The target was the ICEBs1 excisionase from Eubacteriales.

Target sequence: MDDKVSVKTKEDYPIILTPSHVAEIMGCCSTSATKYINEANLELKRRGLLVNIIKNARIPRDRFFEIYGI

Starting binder: SRKERLIAKLRKVRKSLSKDLQDDVDSTINIVEQLEEEDPEAQRIMREFEELVRAIEAGELSDKEIERRLGILYARAFDTVIEAGKRRLAAMMQ

Folding the sequences together gives this model.
Amino acid sequence: MDDKVSVKTKEDYPIILTPSHVAEIMGCCSTSATKYINEANLELKRRGLLVNIIKNARIPRDRFFEIYGI
Amino acid sequence: SRKERLIAKLRKVRKSLSKDLQDDVDSTINIVEQLEEEDPEAQRIMREFEELVRAIEAGELSDKEIERRLGILYARAFDTVIEAGKRRLAAMMQ
């Protein structure tokens, strides 16, 4: 079990993802990470599941992974 | 209402927090605004947020513990809003 500590899985991330977390997950810059989060929350709003936007680019980890199929 | 009082308490405690925690609280306010007041789960979540705010005001929590507890309650509130949205969509389909 020589590599487990160095390998991040979904469960190693906080319950709420910030742009910094998403930048690491997606291998992208902070601006693109913010876009991923905001587009996911906007999609939930468009589907009628959220009533309004989320202004500060925060999304539950499990929702993020579900939306992007990772 | 409980929701309005909680939002006011969140805005007040926000002022004493780090910038990263301020962003977390702002998102929390956004999701709390979307809770249905009549939903029993929403009421339980708001009570837990109130308890968290009291602990923050008392100086009992490190920034790391605040982040952790906000995250748990935010995710529960987010899911509760999503489930209410599913109920609204189902009602439209009849």
């Amino acid at each position: 079990m020589d590599d487990k500590v160095s390998v991040k899985t979904k469960e190693d991330y906080p319950i709420i993802l910030t742009p910094s977390h998403v930048a690491e997950i997606m291998g992208c810059c902070s601006t693109s990470a913010t876009k991923y989060i905001n587009e996911a929350n906007l999609e939930l709003k468009r589907r009628g599941l959220l009533v309004n936007i989320i202004k500060n680019a925060r999304i539950p980890r499990d929702r993020f992974f579900e939306i992007y199929g990772i | 209402s409980r929701k309005e009082r909680l939002i006011a308490k969140l805005r007040k405690v926000r002022k004493s927090l780090s910038k990263d925690l301020q962003d977390d609280v702002d998102s929390t306010i956004n999701i709390v605004e979307q809770l249905e007041e009549e939903d029993p789960e929403a009421q339980r979540i708001m009570r837990e947020f109130e308890e968290l705010v009291r602990a923050i005001e008392a100086g009992e929590l490190s920034d790391k513990e605040i982040e952790r507890r906000l995250g748990i309650l935010y995710a529960r509130a987010f899911d509760t809003v999503i489930e209410a949205g599913k109920r609204r969509l189902a009602a439209m389909m009849q």

All structures and outcomes here were computed, and no affinity was measured.

In terms of predicted binding, D26S/S27M/N30F/I72L was a large step backward from the starting design, and the complex could not be modelled reliably. On binder helix 2, S27 had rested against target R58, and N30 had hydrogen-bonded to the backbone of target K55. Phenylalanine cannot make that bond, though no single replacement could be blamed.

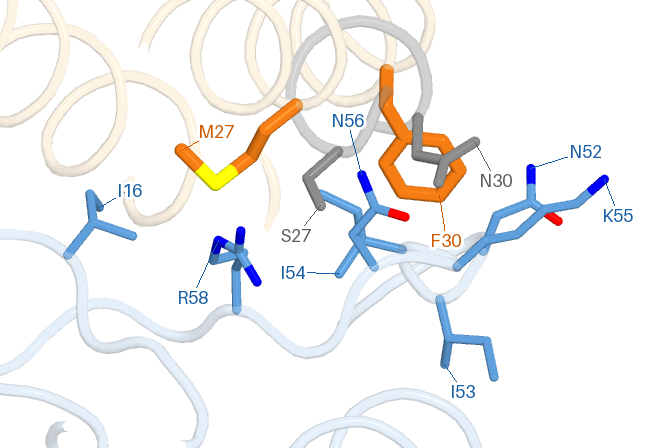
N30F and S27M near target K55, N56 and R58, with old side chains gray, new ones orange and target residues blue. Dashes in these pictures mark polar contacts in a single prediction; the text follows the consensus of the predictions, so the two can differ.

D24E, on helix 2, was scored as a predicted loss. Glutamate kept the salt bridge to target R58 and added packing against it, while binder D23 settled against target N56. The contacts did not explain the loss, though the longer side chain may have fitted less well.

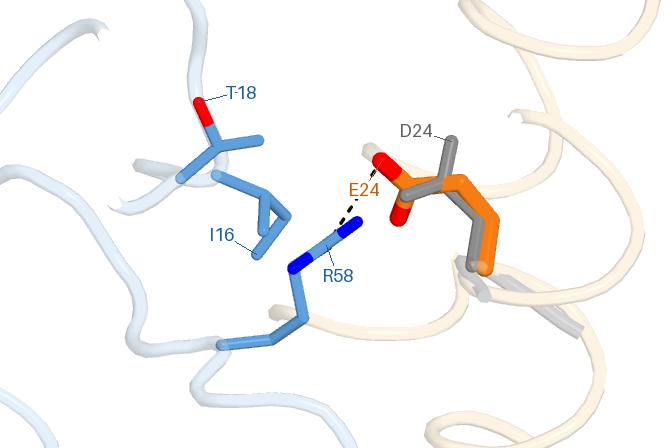
D24E beside target I16, T18 and R58.

With D23N/S27A/V53A/L70I, predicted affinity improved, and this mutant became the best design so far. D23 had only grazed the target, whereas the neutral amide of N23 hydrogen-bonded to target N56. A27 still lay against target R58, and positions 53 and 70 made no lasting contact. Binder D20 gained a hydrogen bond to target R58 through the backbone, and binder F78 reached target N41. The N23 bond was a plausible contributor, but was never tested alone.

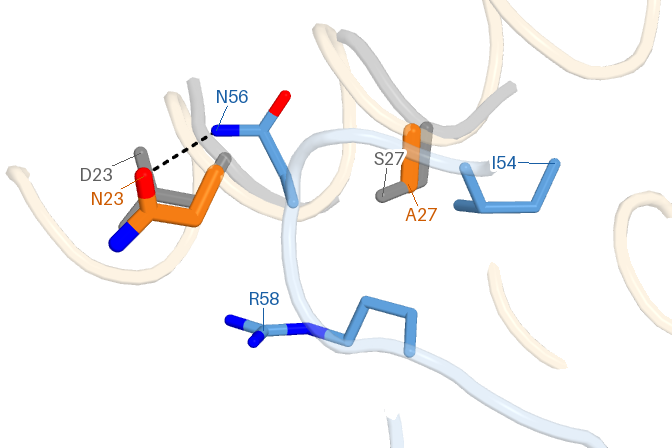
S27A and D23N near target I54, N56 and R58.

N23L/D24Q/Y74L/A75I fell far behind the best design so far in predicted binding and gave no trustworthy pose. It removed the polar group that bonded target N56 and the charge paired with target R58. On helix 4 it also removed Y74, which had covered target I16 and P60 and hydrogen-bonded to the R58 backbone.

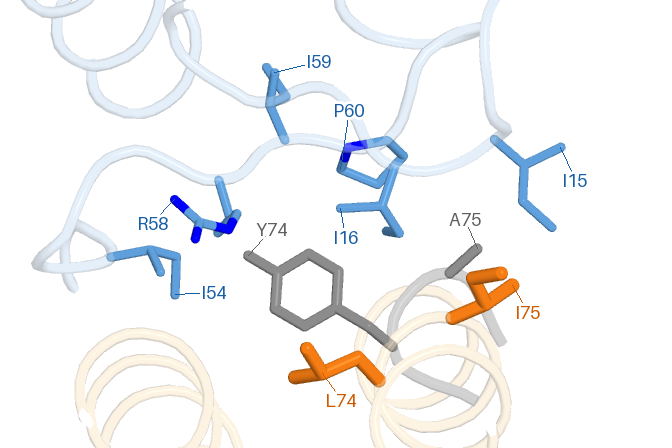
Y74L and A75I near target I16, R58 and P60.

The computed verdict on N23Y/D24E/Q34L/G71L was a heavy loss, with the binder's placement uncertain. Binder Q34 had hydrogen-bonded to the backbone of target V51 and N52, which a leucine side chain cannot do. The mutant also gave up N23 and repeated the unfavorable D24E.

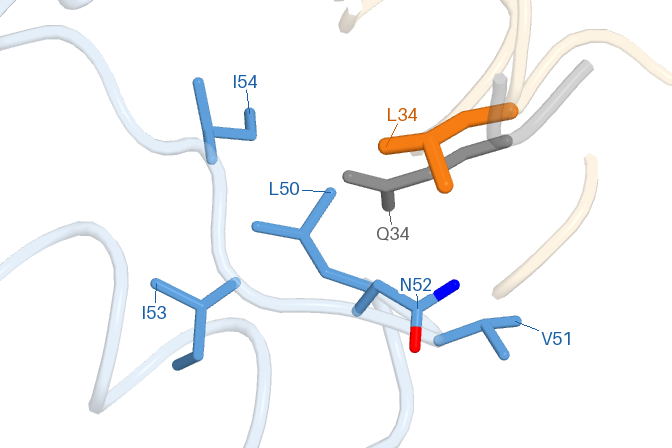
Q34L beside target V51, N52 and I54.

Predicted affinity worsened sharply with D24R/A27I/Y74N/A75G, and no dependable complex emerged. Binder positions 24, 27 and 74 had all met target R58. Replacing its acidic partner with another arginine probably introduced repulsion, while asparagine offered less packing surface than tyrosine.

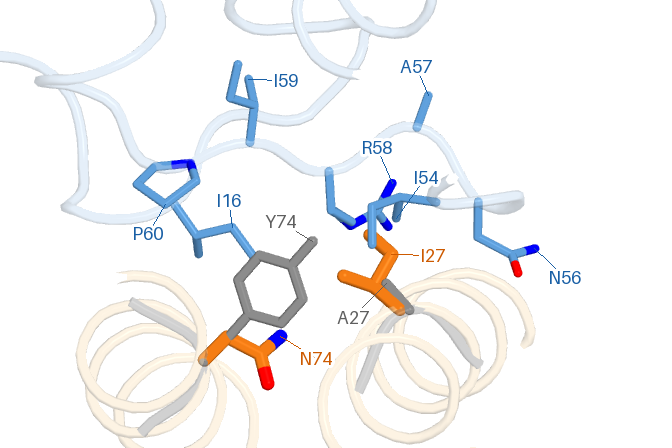
Y74N and A27I laid onto the earlier design's pose, near target I16, R58 and P60.

For predicted binding, N30P/I72V/F78A/D79E was a major setback, leaving the pose unresolved. Proline could have distorted helix 2 where N30 had held target K55. Alanine removed the binder's F78 ring from target L44, L50 and P60, and D79E lengthened the salt-bridge partner of target R63.

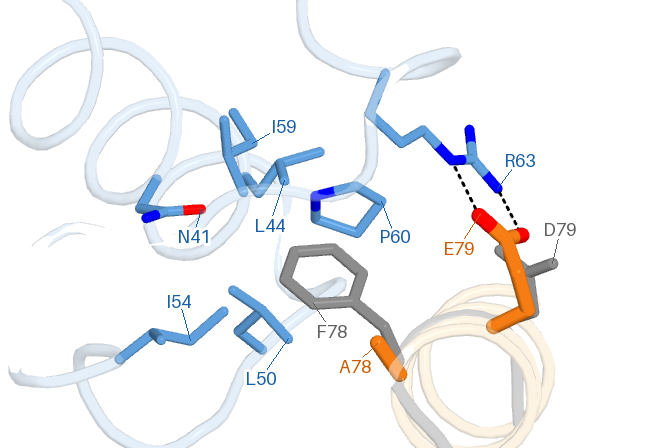
F78A and D79E near target L44, L50, P60 and R63.

G71H, on helix 4, earned a predicted gain and became the best design so far. Glycine had scarcely reached target I15 and I16, but the histidine ring lay against both. Covering these nonpolar loop residues apparently outweighed the contacts that binder Y74 and A75 lost with target P60.

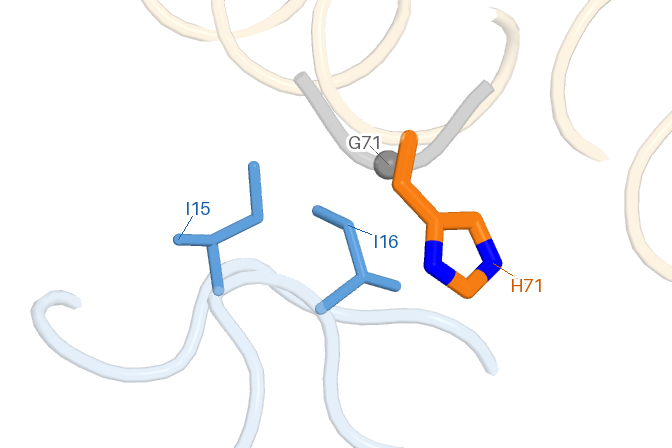
G71H beside target I15 and I16.

D20E/A27S/Q34H/A75E greatly lowered predicted affinity, even though E20 formed a salt bridge with target R58 and S27 bonded to target N56. H34 lacked glutamine's bonds to the target backbone, and E75 put a negative charge near target D62. Binder N23 and Y74 also lost their hydrogen bonds, so the new polar contacts seemed a poor exchange.

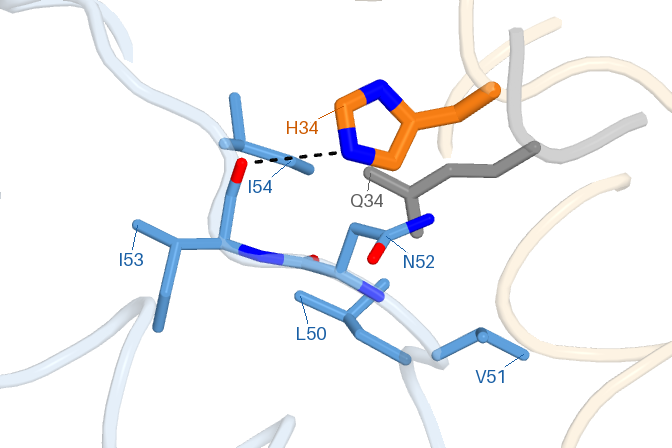
Q34H beside target V51, N52 and I54.

In modelled binding, D24E/D26S/I31N/F78Y was a long step back from the best design so far. Y78 hydrogen-bonded to target N41, but E24 no longer paired with target R58, and N31 gave up isoleucine's contact with target I54. Binder D20, N23 and N30 lost their hydrogen bonds too, suggesting that helix 2 had loosened from the target loop.

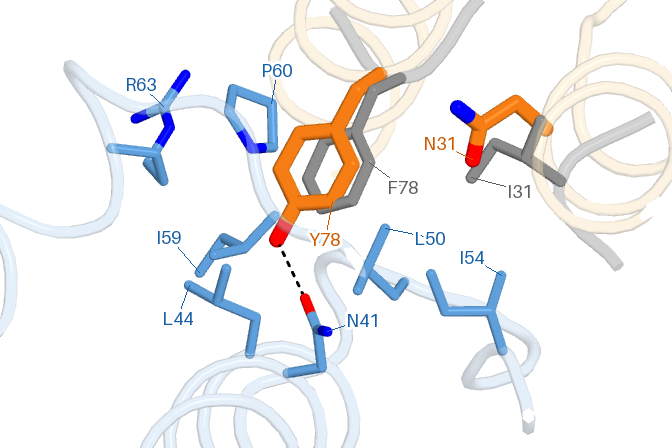
F78Y and I31N near target N41, L44, I54 and P60.

D26E/A27I/A75F/K86R was scored as a large predicted loss, with no credible binding arrangement. Binder A27 had sat against target R58 and A75 at the edge of target I15 and I16, so larger residues may have crowded both sites. R86 retained a positive charge at a position that had been near target R63.

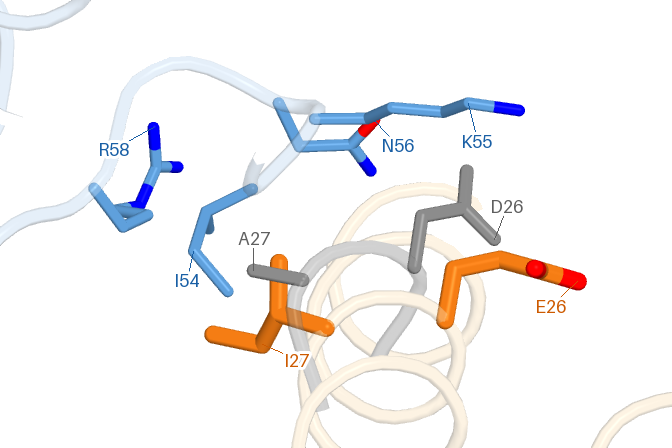
A27I and D26E near target K55, N56 and R58.

Predicted affinity dropped steeply with I82N alone. On helix 4, isoleucine had nestled among target L44, L49, L50 and R63. Asparagine hydrogen-bonded to the backbone of L49 and L50 but lost L44 and R63, and binder D20 and N23 lost their bonds. This leucine-rich patch appeared to need nonpolar bulk more than added hydrogen bonds.

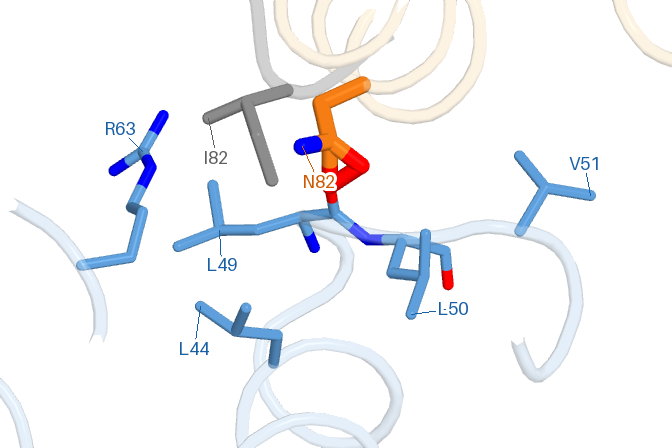
I82N among target L44, L49, L50 and R63.

In terms of predicted binding, F78Y was neither a gain nor a loss, and it was not carried forward. Tyrosine preserved the ring's contacts with target L44, L50 and P60, touched R63 and hydrogen-bonded to N41. The hydroxyl was tolerated, suggesting that the loss in D24E/D26S/I31N/F78Y came mainly from the other replacements.

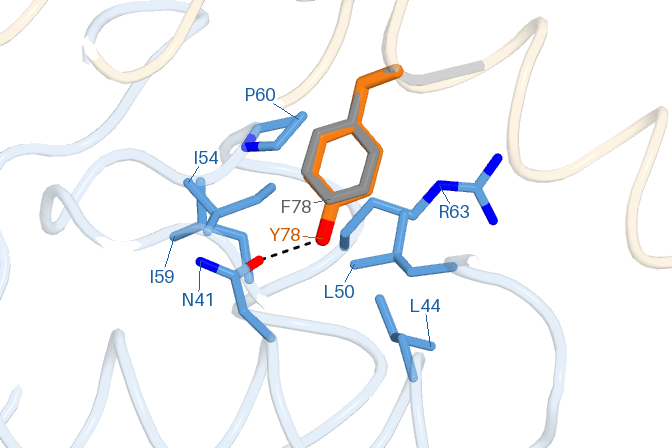
F78Y among target N41, L44, L50 and P60.

The computed verdict on A75T was a loss. Like alanine, threonine only brushed target I15 and I16, though it also approached P60, which binder Y74 contacted again. These contacts offered no clear explanation, but a β-branched residue may have suited helix 4 less well.

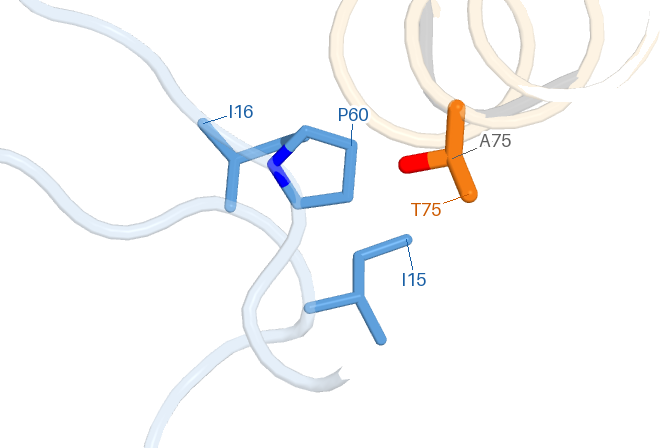
A75T near target I15, I16 and P60.

N30Q/H71G/V81A/K86E left predicted affinity much worse. Q30 kept the bond to the target K55 backbone and added one to N56, and E86 removed a like charge near target R63. However, G71 surrendered the helpful packing against target I15 and I16, and A81 retreated from target L50. The lost nonpolar contact probably outweighed the polar changes.

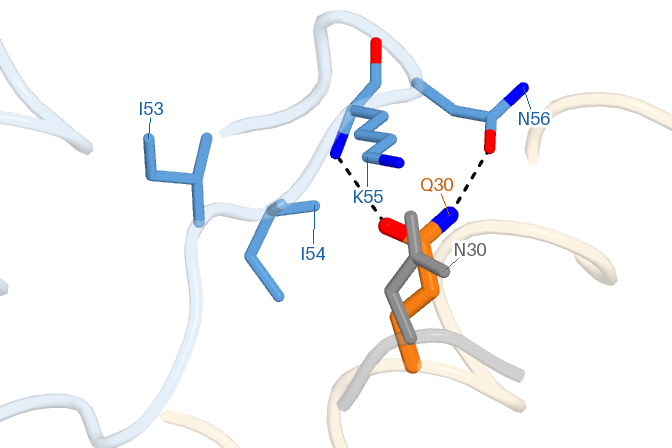
N30Q beside target I54, K55 and N56.

D24H put predicted binding far below that of the best design so far. Histidine touched and hydrogen-bonded to target R58, but the salt bridge from position 24 was gone. Binder D20 traded its backbone-mediated bond for a salt bridge to R58, evidently without compensating. Together with D24E, this suggested that both the charge and the short reach of aspartate mattered.

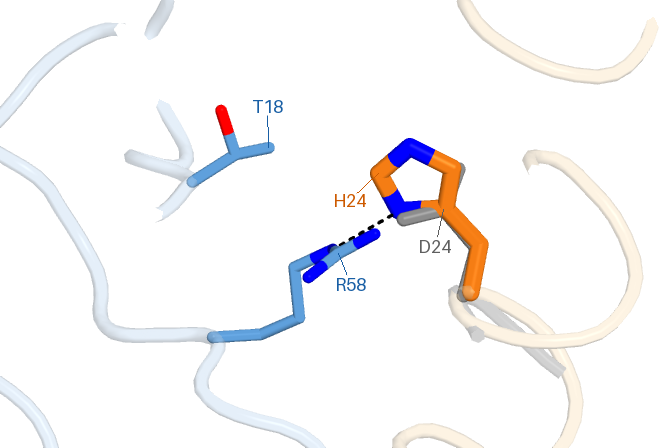
D24H beside target T18 and R58.

A75Y/F78V/R88F/L89F scored as a severe predicted loss and could not be placed with confidence. On helix 4, it enlarged the small residue at 75 and took the aromatic ring away from target L44, L50 and P60. It also removed R88, which had hydrogen-bonded to the backbone of target G48.

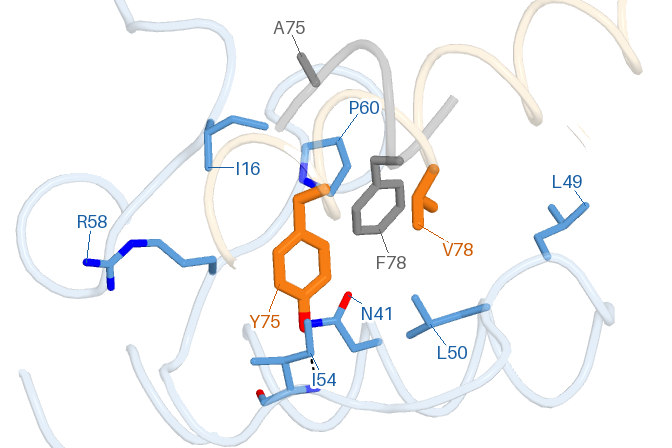
F78V and A75Y near target I16, L50 and P60.

Predicted affinity fell a long way with A27Y/Q34R/I72R/F78I, again without a reliable pose. Tyrosine may have been too large beside target R58, and arginine replaced the binder amide that had held the target V51 and N52 backbone. Isoleucine kept position 78 nonpolar but lacked its flat ring.

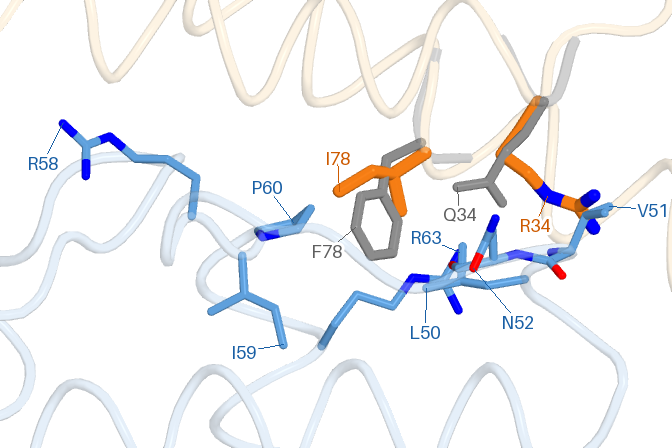
F78I and Q34R laid onto the earlier design's pose, near target L50, V51, N52 and P60.

For predicted binding, D26N/H71Q/D79F/R88N was a large step backward, and the modelled complex was uncertain. It removed the binder's ring against target I15 and I16, its acid paired with target R63 and its arginine bonded to target G48. Their separate costs remained unknown.

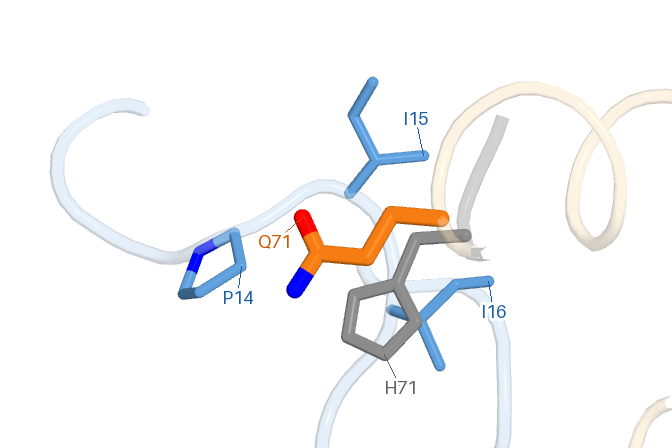
H71Q beside target P14, I15 and I16.

The best design overall carried D23N/S27A/V53A/L70I/G71H. Its interface was modelled confidently, and its predicted binding was far better than the starting design's.

Final binder: SRKERLIAKLRKVRKSLSKDLQNDVDATINIVEQLEEEDPEAQRIMREFEELARAIEAGELSDKEIERRIHILYARAFDTVIEAGKRRLAAMMQ

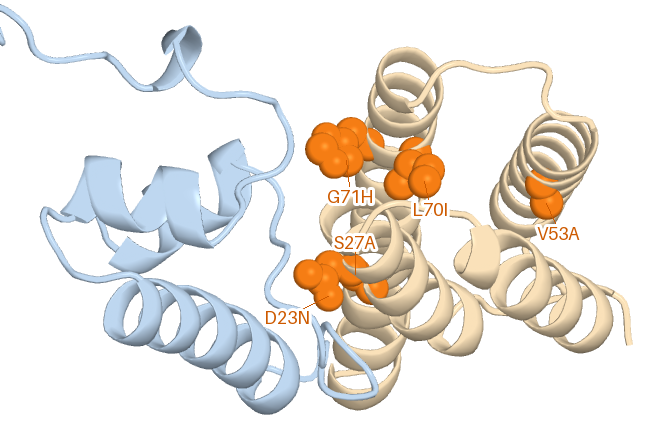
The final complex, with the target pale blue, the binder pale orange and side chains that differ from the start shown as orange spheres.

The predictions favored a largely polar helix 2 along the target loop from V51 to R58. Its best-supported requirement was aspartate at binder position 24, paired with target R58. The best design also had amides at 23, 30 and 34 to bond target N56 and the loop backbone, a small residue at 27 and isoleucine at 31 against target I54, though these were tested only in combination.

On helix 4, the predictions favored histidine at 71 against target I15 and I16, alanine at 75, phenylalanine or tyrosine at 78, and nonpolar isoleucine at 82 against the target's leucine patch. Binder Y74, D79, V81 and R88 completed the interface, meeting target R58, R63, L50 and G48 respectively, but their individual value was not isolated.

The predictions argued against lengthening or neutralizing binder D24, making position 82 polar and, less conclusively, adding bulk at 27 or 75. Extra hydrogen bonds did not make up for lost packing or a displaced salt bridge.